Target, a DUF177 domain-containing protein from Halobacteroidaceae: MNIKVNVESIKENLGTNLKQEFDVFLEDMLIQGREISFENPAKFDVTIINSSEEYIVMAHVKLRAILPCSRCLEEFSMNLEFDFNFELSKDEVVDDEISVGEGLLKELRLAFPMQAVCDEQCKGLCPSCGKNLNQEDCDCFMHKVDPRLAKLQKLLKEDE

Starting design, a 64-residue minibinder: DDIDELLRAAAIFIKSRDEERLLRLFRSFSDDNLIRIYANSPFRGDGRDFLAEAIREVLEERSQ

Folding the sequences together gives this model.
Amino acid sequence: MNIKVNVESIKENLGTNLKQEFDVFLEDMLIQGREISFENPAKFDVTIINSSEEYIVMAHVKLRAILPCSRCLEEFSMNLEFDFNFELSKDEVVDDEISVGEGLLKELRLAFPMQAVCDEQCKGLCPSCGKNLNQEDCDCFMHKVDPRLAKLQKLLKEDE
Amino acid sequence: DDIDELLRAAAIFIKSRDEERLLRLFRSFSDDNLIRIYANSPFRGDGRDFLAEAIREVLEERSQ
């Protein structure tokens, strides 16, 4: 992903800043073992300050991701909004351009929660039959008895 | 407002206690902007002291 900001407008004036807004088109990616897609474009706001000896890059990202719920595995959309920043020595700047794509990818991977749920009250999947308990009723875990225990219970009752 | 962006940048180095980068940043600012950053800073306690010391150092450099 190649996202570059040209700093020509501020390179001659210490303490000045520039702001640039991007629509960024994100490809599907694998994050923490989850297949994630995006409702493109992501909104990417960059501010760059011409500091002494370096540029300070500050980015704000807003996007909507599509990923599986950690409880019920159904795909859902979630909004993500995060900031990241880095500094770049002026000696490292080539052609008055600063690359921000690597920083975006790094911080995007960190922005996802370890567990993402479609709803705070998501009931998840039945551990026995795999039904989505948000969409269907299931009595498996309420009525399911280990067949070995059920046989034993019957035998105990018959000895009475 | 430009002051908000300057304050956001300063906040990065105040939170990380990176004095060297904070001083480099403040050396790029006018005296007026340094005073505005102090007046508009949300930091309190040790963070505000760190900010004030960095501003004072830059202003002292300029008065010599």
């Amino acid at each position: 992903m190649n996202i570059k900001v040209n700093v020509e407008s501020i390179k001659e004036n210490l303490g000045t800043n520039l702001k640039q807004e991007f629509d960024v088109f994100l490809e599907d990616m694998l994050i923490q073992g989850r297949e994630i897609s995006f409702e493109n474009p992501a909104k990417f706001d960059v501010t760059i300050i011409n500091s002494s000896e370096e540029y300070i890059v500050m980015a704000h990202v807003k996007l909507r991701a599509i990923l599986p719920c950690s409880r019920c595995l159904e795909e859902f959309s979630m909004n993500l909004e995060f900031d990241f920043n880095f500094e770049l020595s002026k000696d490292e700047v080539v052609d008055d351009e600063i690359s921000v794509g690597e920083g975006l990818l790094k911080e995007l991977r960190l922005a996802f929660p370890m567990q993402a749920v479609c709803d705070e009250q998501c009931k998840g999947l039945c551990p026995s039959c795999g039904k989505n308990l948000n969409q269907e009723d299931c009595d498996c875990f309420m009525h399911k008895v280990d067949p070995r225990l059920a046989k034993l219970q019957k035998l105990l009752k018959e000895d009475e | 407002d430009d002051i908000d962006e300057l304050l956001r940048a300063a906040a990065i180095f105040i939170k990380s206690r990176d004095e060297e980068r904070l001083l480099r940043l403040f050396r790029s600012f006018s005296d007026d902007n340094l005073i505005r950053i102090y007046a508009n800073s949300p930091f309190r306690g040790d963070g505000r002291d760190f900010l004030a010391e960095a501003i004072r150092e830059v202003l002292e450099e300029r008065s010599q």

The site lay mostly on the target's strands, where hydrophobic I49, I56 and M58 sat among polar residues, including basic K19 and acidic E54 and E87. Target loops added L14, S52 and E53. The binder met this surface mainly with helices 1 and 2. All structures and binding effects here were computed, and none was tested by experiment. Each mutant was made from the parent, meaning the best binder up to that point, and compared with it.

## Mutant 1: F13->Y

F13, in binder helix 1, rested against target I56 and E87. With F13->Y introduced, the prediction was tighter binding, and this mutant became the parent. Tyrosine kept both contacts and added a hydrogen bond to E87. Its ring probably suited the hydrophobic isoleucine while its hydroxyl gave the carboxylate a partner.

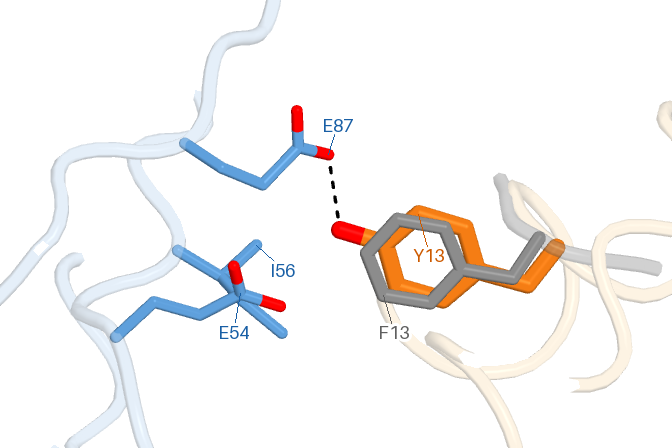
F13->Y, with the old side chain in gray, the new one in orange, and target E54, I56 and E87 in blue. Dashes in these pictures mark polar contacts in a single prediction; the text follows the consensus of the predictions, so the two can differ.

## Mutant 2: Y13->F + R27->N

Binder Y13 touched target I56 and hydrogen-bonded to E87, while R27 in helix 2 had no lasting target contact. As a result of Y13->F + R27->N, predicted affinity decreased, and the parent stayed. F13 kept the packing but lacked the hydrogen bond, and contacts around binder R24 and S28 shifted. Given mutant 1, the missing hydroxyl was the likely cause, though R27->N may have contributed.

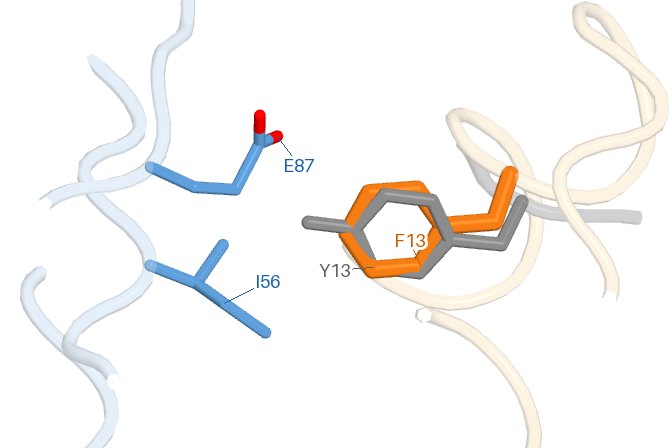
Y13->F beside target I56 and E87.

## Mutant 3: R8->F + L25->E

Binder R8 in helix 1 grazed target M58. L25 in helix 2 lay against target I56 and had a backbone hydrogen bond with S51. Introduced into the binder, R8->F + L25->E gave a predicted affinity that was severely compromised, and the pair was dropped. No reliable bound arrangement emerged. A charge beside hydrophobic I56 was a plausible cause, but neither substitution was tested alone.

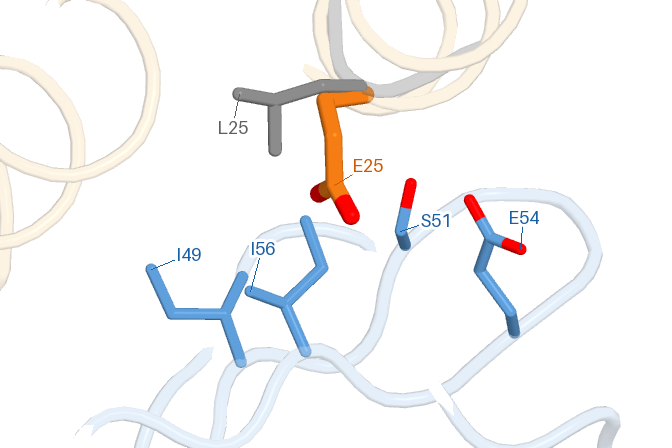
L25->E overlaid on the parent's pose, with target I49, S51, E54 and I56.

## Mutant 4: L6->D + R24->K

Binder L6 in helix 1 lightly brushed target G15 and I49. R24 in helix 2 made salt bridges to target E53 and E54 and backbone hydrogen bonds with S51 and S52. Against the parent, L6->D + R24->K was predicted to lose heavily on binding and was discarded. The mutant could not be placed with confidence. Aspartate may have been unwelcome near target I49, or lysine may have lacked arginine's reach and hydrogen-bonding capacity.

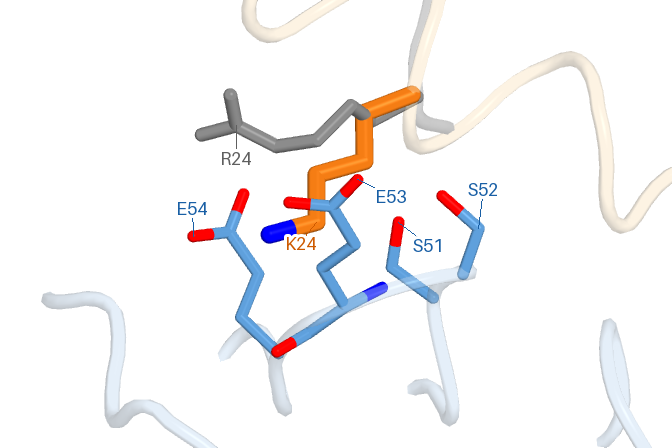
R24->K overlaid on the parent's pose, with target S51, S52, E53 and E54.

## Mutant 5: L25->Q

Binder L25, which contacted target I56 and S51, was now changed alone. When L25->Q was introduced, modelled binding became far looser, and leucine stayed. The complex was too uncertain to show new contacts. Glutamine is close to leucine in size but polar, which suggested that target I56 needed a hydrophobic partner here.

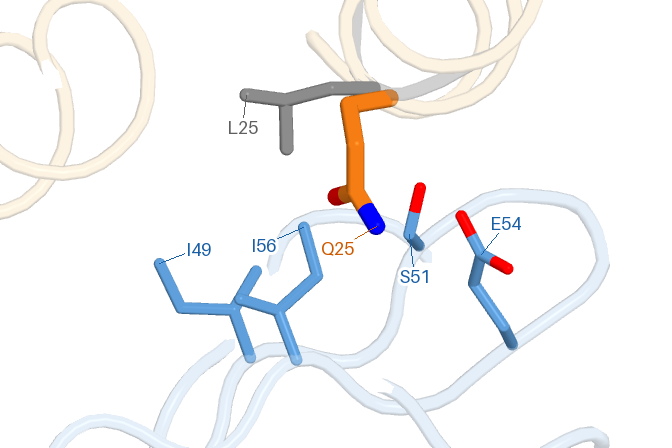
L25->Q overlaid on the parent's pose, with target I49, S51, E54 and I56.

## Mutant 6: A9->W

A9 in binder helix 1 set its methyl group against target M58. As a result of A9->W, expected affinity fell sharply, and the parent was retained. No dependable pose was found. Helix 1 probably ran too close to the target's strands to leave room for an indole ring.

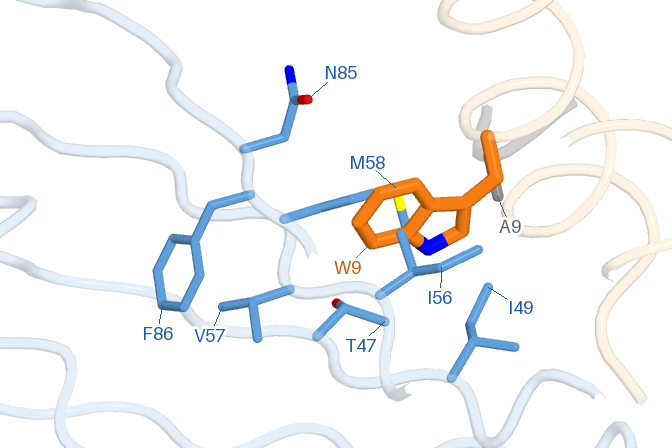
A9->W overlaid on the parent's pose, with nearby target residues including T47, I49, I56, M58 and N85.

## Mutant 7: E5->T + L25->I

Binder E5 in helix 1 touched target T47 and formed a salt bridge with K19, while binder L25 met target I56 and S51. Introduced together, E5->T + L25->I left predicted affinity roughly conserved, and the parent stayed.

T5 hydrogen-bonded to target K19 and touched N17 and I49. I25 still covered target I56 but lost the bond with S51. Elsewhere, binder L6 settled against target I49, while binder R24, S28 and F29 each gave up some contact. Isoleucine probably preserved the hydrophobic character needed at position 25, although gains and losses may have cancelled.

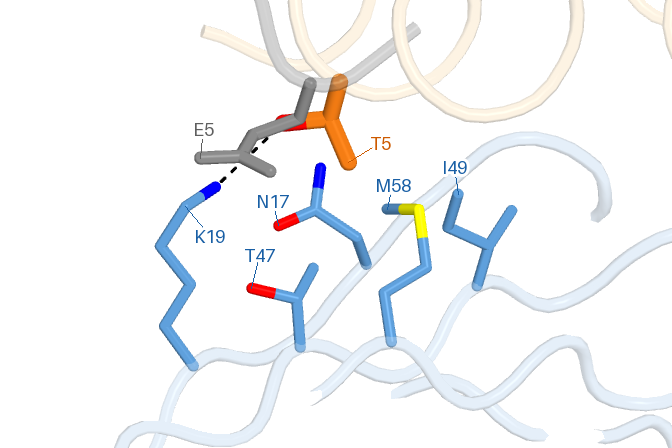
E5->T beside target N17, K19, T47, I49 and M58.

## Mutant 8: S28->Y

S28, at the end of binder helix 2, nestled against target L14 and S51. Against the parent, S28->Y lost by a wide margin on predicted binding and was not kept. Its placement on the target was unresolved. The space beside these target residues was probably too tight for an aromatic ring.

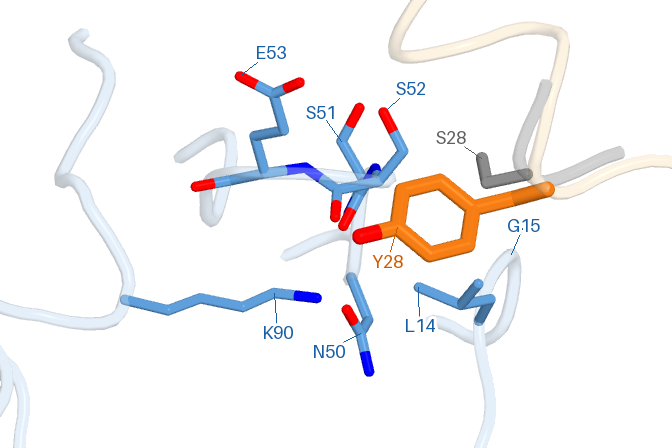
S28->Y overlaid on the parent's pose, with nearby target residues including L14, G15, S51 and S52.

## Mutant 9: L6->P

Binder L6, early in helix 1, made only glancing contact with target G15 and I49. With L6->P introduced, modelled binding tightened, and the new parent carried P6 and Y13.

Proline itself only grazed I49. Elsewhere, binder A9 reached target I56, and binder R24 and S28 made new hydrogen bonds to the backbone of target S52, while giving up packing against target E53 and S51, respectively. Proline restricts the backbone and may have adjusted how the helices sat, but its own contact did not explain the gain.

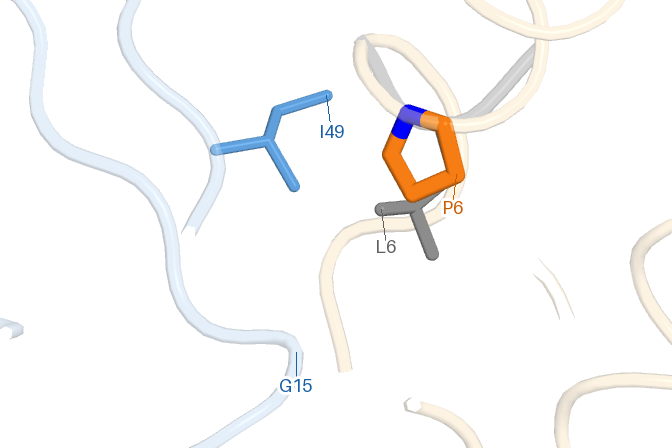
L6->P beside target G15 and I49.

## Mutant 10: Y13->S + R24->N

Binder Y13 spanned target I56 and E87, and binder R24 engaged the target stretch from S51 to E54. As a result of Y13->S + R24->N, computed affinity dropped steeply, and neither substitution was kept. No trustworthy complex was obtained. Both side chains became shorter, removing a ring and a positive charge, and either loss could have been responsible.

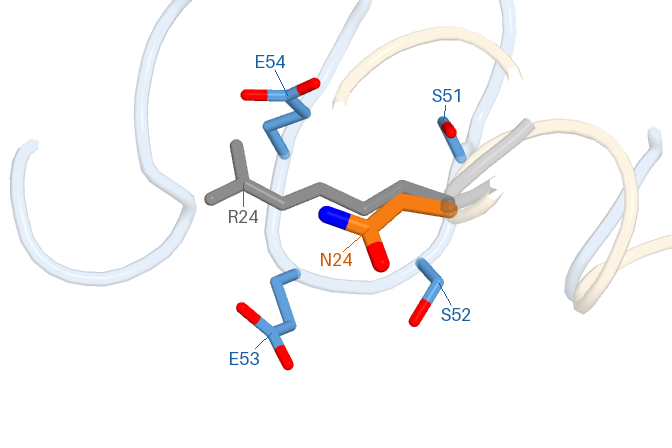
R24->N overlaid on the parent's pose, with target S51, S52, E53 and E54.

## Mutant 11: Y13->H

Binder Y13 leaned on target I56 and hydrogen-bonded to E87. Introduced alone, Y13->H gave a greatly compromised predicted affinity, so tyrosine stayed. The new contacts could not be read reliably. Histidine can also donate a hydrogen bond, but its smaller, more polar ring probably could not both cover I56 and reach E87.

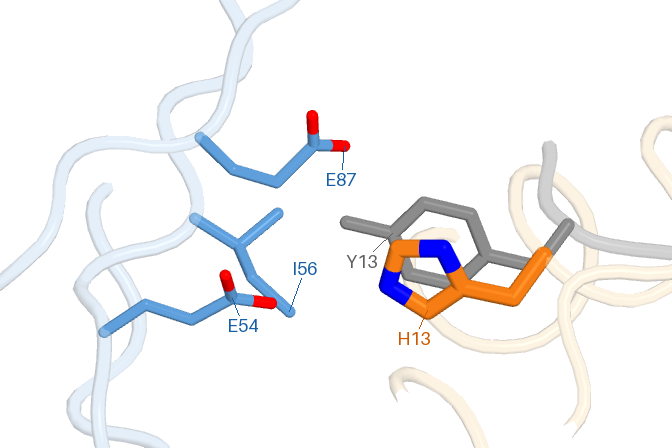
Y13->H beside target E54, I56 and E87.

## Mutant 12: A9->L

In this parent, binder A9 fitted against both target I56 and M58. Against the parent, A9->L was expected to lose badly on binding and was set aside. Its bound position remained uncertain. Leucine matched these neighbours chemically, so this result, like that for tryptophan, pointed to a limit on size.

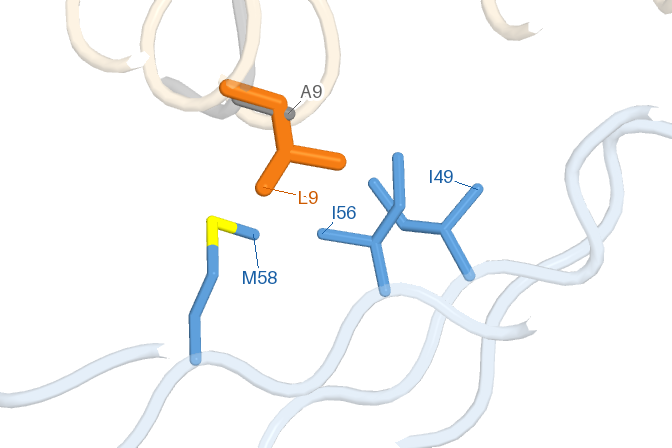
A9->L overlaid on the parent's pose, with target I49, I56 and M58.

## Mutant 13: S28->A + F43->A

Binder S28 touched target L14 and hydrogen-bonded to the backbone of S52. F43, in a binder loop, had no persistent target contact. When S28->A + F43->A was introduced, predicted binding tightened, and both substitutions passed into the new parent.

A28 lost the hydrogen bond but fitted against target L14 and S51. Binder E5 gained contact with target I49, binder D2 lost a hydrogen bond to target N17, and binder R21 lost packing against target E54. Alanine, being small and helix-favoring, may have suited position 28, but an indirect effect of F43->A could not be excluded.

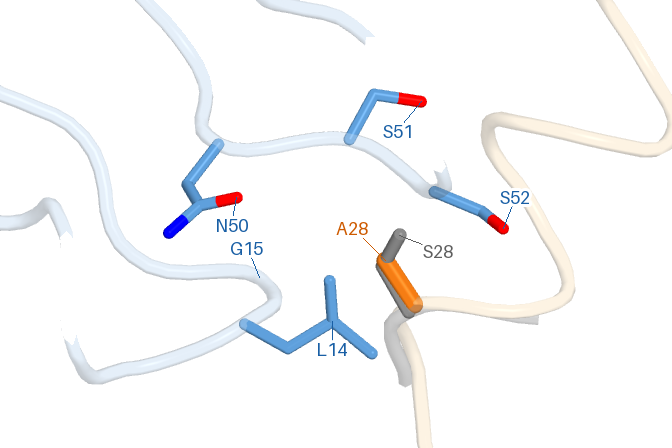
S28->A beside target L14, G15, N50, S51 and S52.

## Mutant 14: R21->L

R21 in binder helix 2 formed salt bridges with target E54 and E87. As a result of R21->L, predicted affinity decreased greatly, and arginine stayed. The mutant had no well-defined pose. Leucine cannot form salt bridges and probably left these carboxylates beside a nonpolar group.

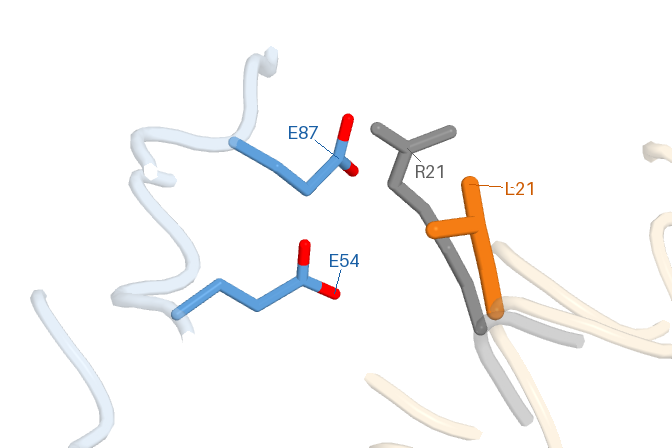
R21->L overlaid on the parent's pose, with target E54 and E87.

## Mutant 15: E5->V

Binder E5 lay among target N17, K19, T47 and I49, forming a salt bridge with K19. Introduced into the binder, E5->V gave a computed affinity that was about conserved, and the parent was unchanged. Valine lost touch with K19 but kept the other neighbours. Together with mutant 7, this suggested that the salt bridge was dispensable when packing remained.

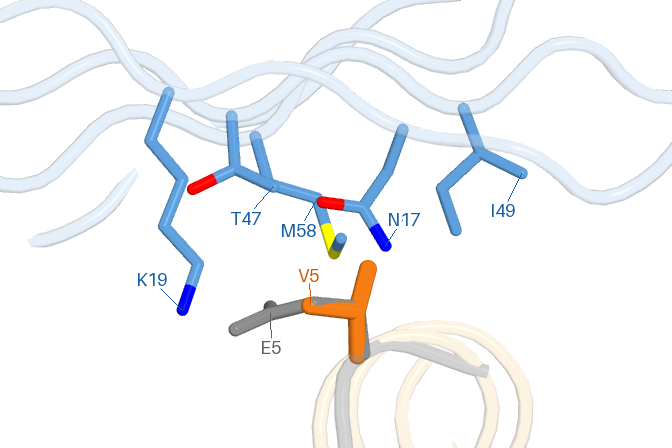
E5->V beside target N17, K19, T47, I49 and M58.

## Mutant 16: R24->I

Binder R24 had a salt bridge to target E54 and backbone hydrogen bonds with S51 and S52. Against the parent, R24->I lost heavily on modelled binding and was dropped. No convincing complex emerged. Short, branched and uncharged, isoleucine probably fitted this acidic, polar stretch poorly.

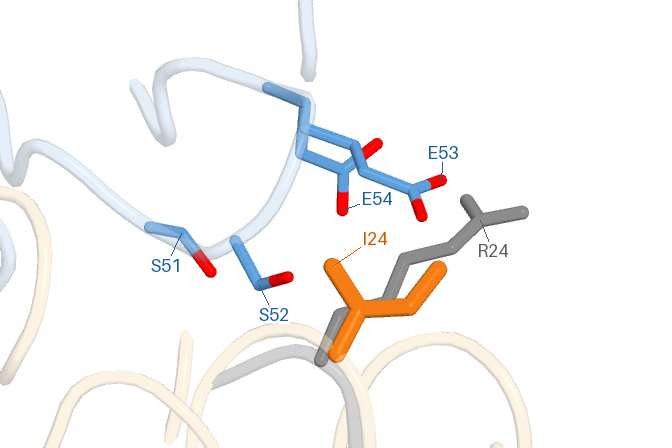
R24->I overlaid on the parent's pose, with target S51, S52, E53 and E54.

## Design and site

The best design was mutant 13, carrying L6->P + F13->Y + S28->A + F43->A. It was predicted to bind far better than the starting design, and its interface was modelled with confidence.

Final sequence: DDIDEPLRAAAIYIKSRDEERLLRLFRAFSDDNLIRIYANSPARGDGRDFLAEAIREVLEERSQ

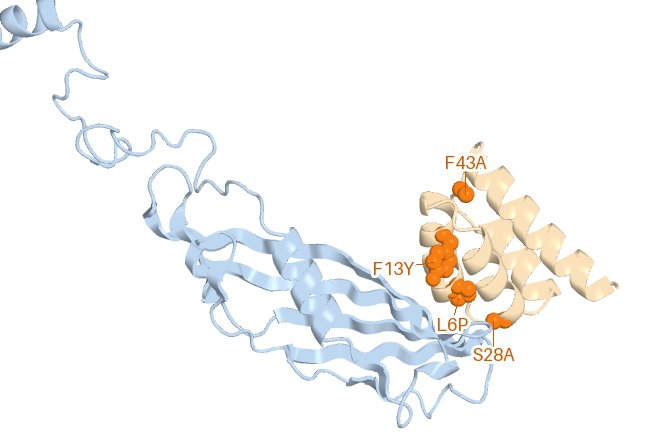
The final complex, with the target in pale blue, the binder in pale orange, and side chains that differ from the start as orange spheres.

The predictions favored a close hydrophobic fit over target I56 and M58. On the binder, this meant a small alanine at 9, an aliphatic residue such as leucine at 25, and tyrosine at 13, which also hydrogen-bonded to target E87. They favored arginines at binder positions 21 and 24, facing the target's glutamates, and a small side chain at 28. Proline was preferred to leucine at 6, probably for indirect reasons, while position 5 tolerated change. Binder R8, I12 and F29 completed the interface but were never varied alone.

The predictions argued against bulk at binder positions 9 and 28, polar or charged residues at 25, smaller replacements for Y13, and hydrophobic replacements for R21 or R24.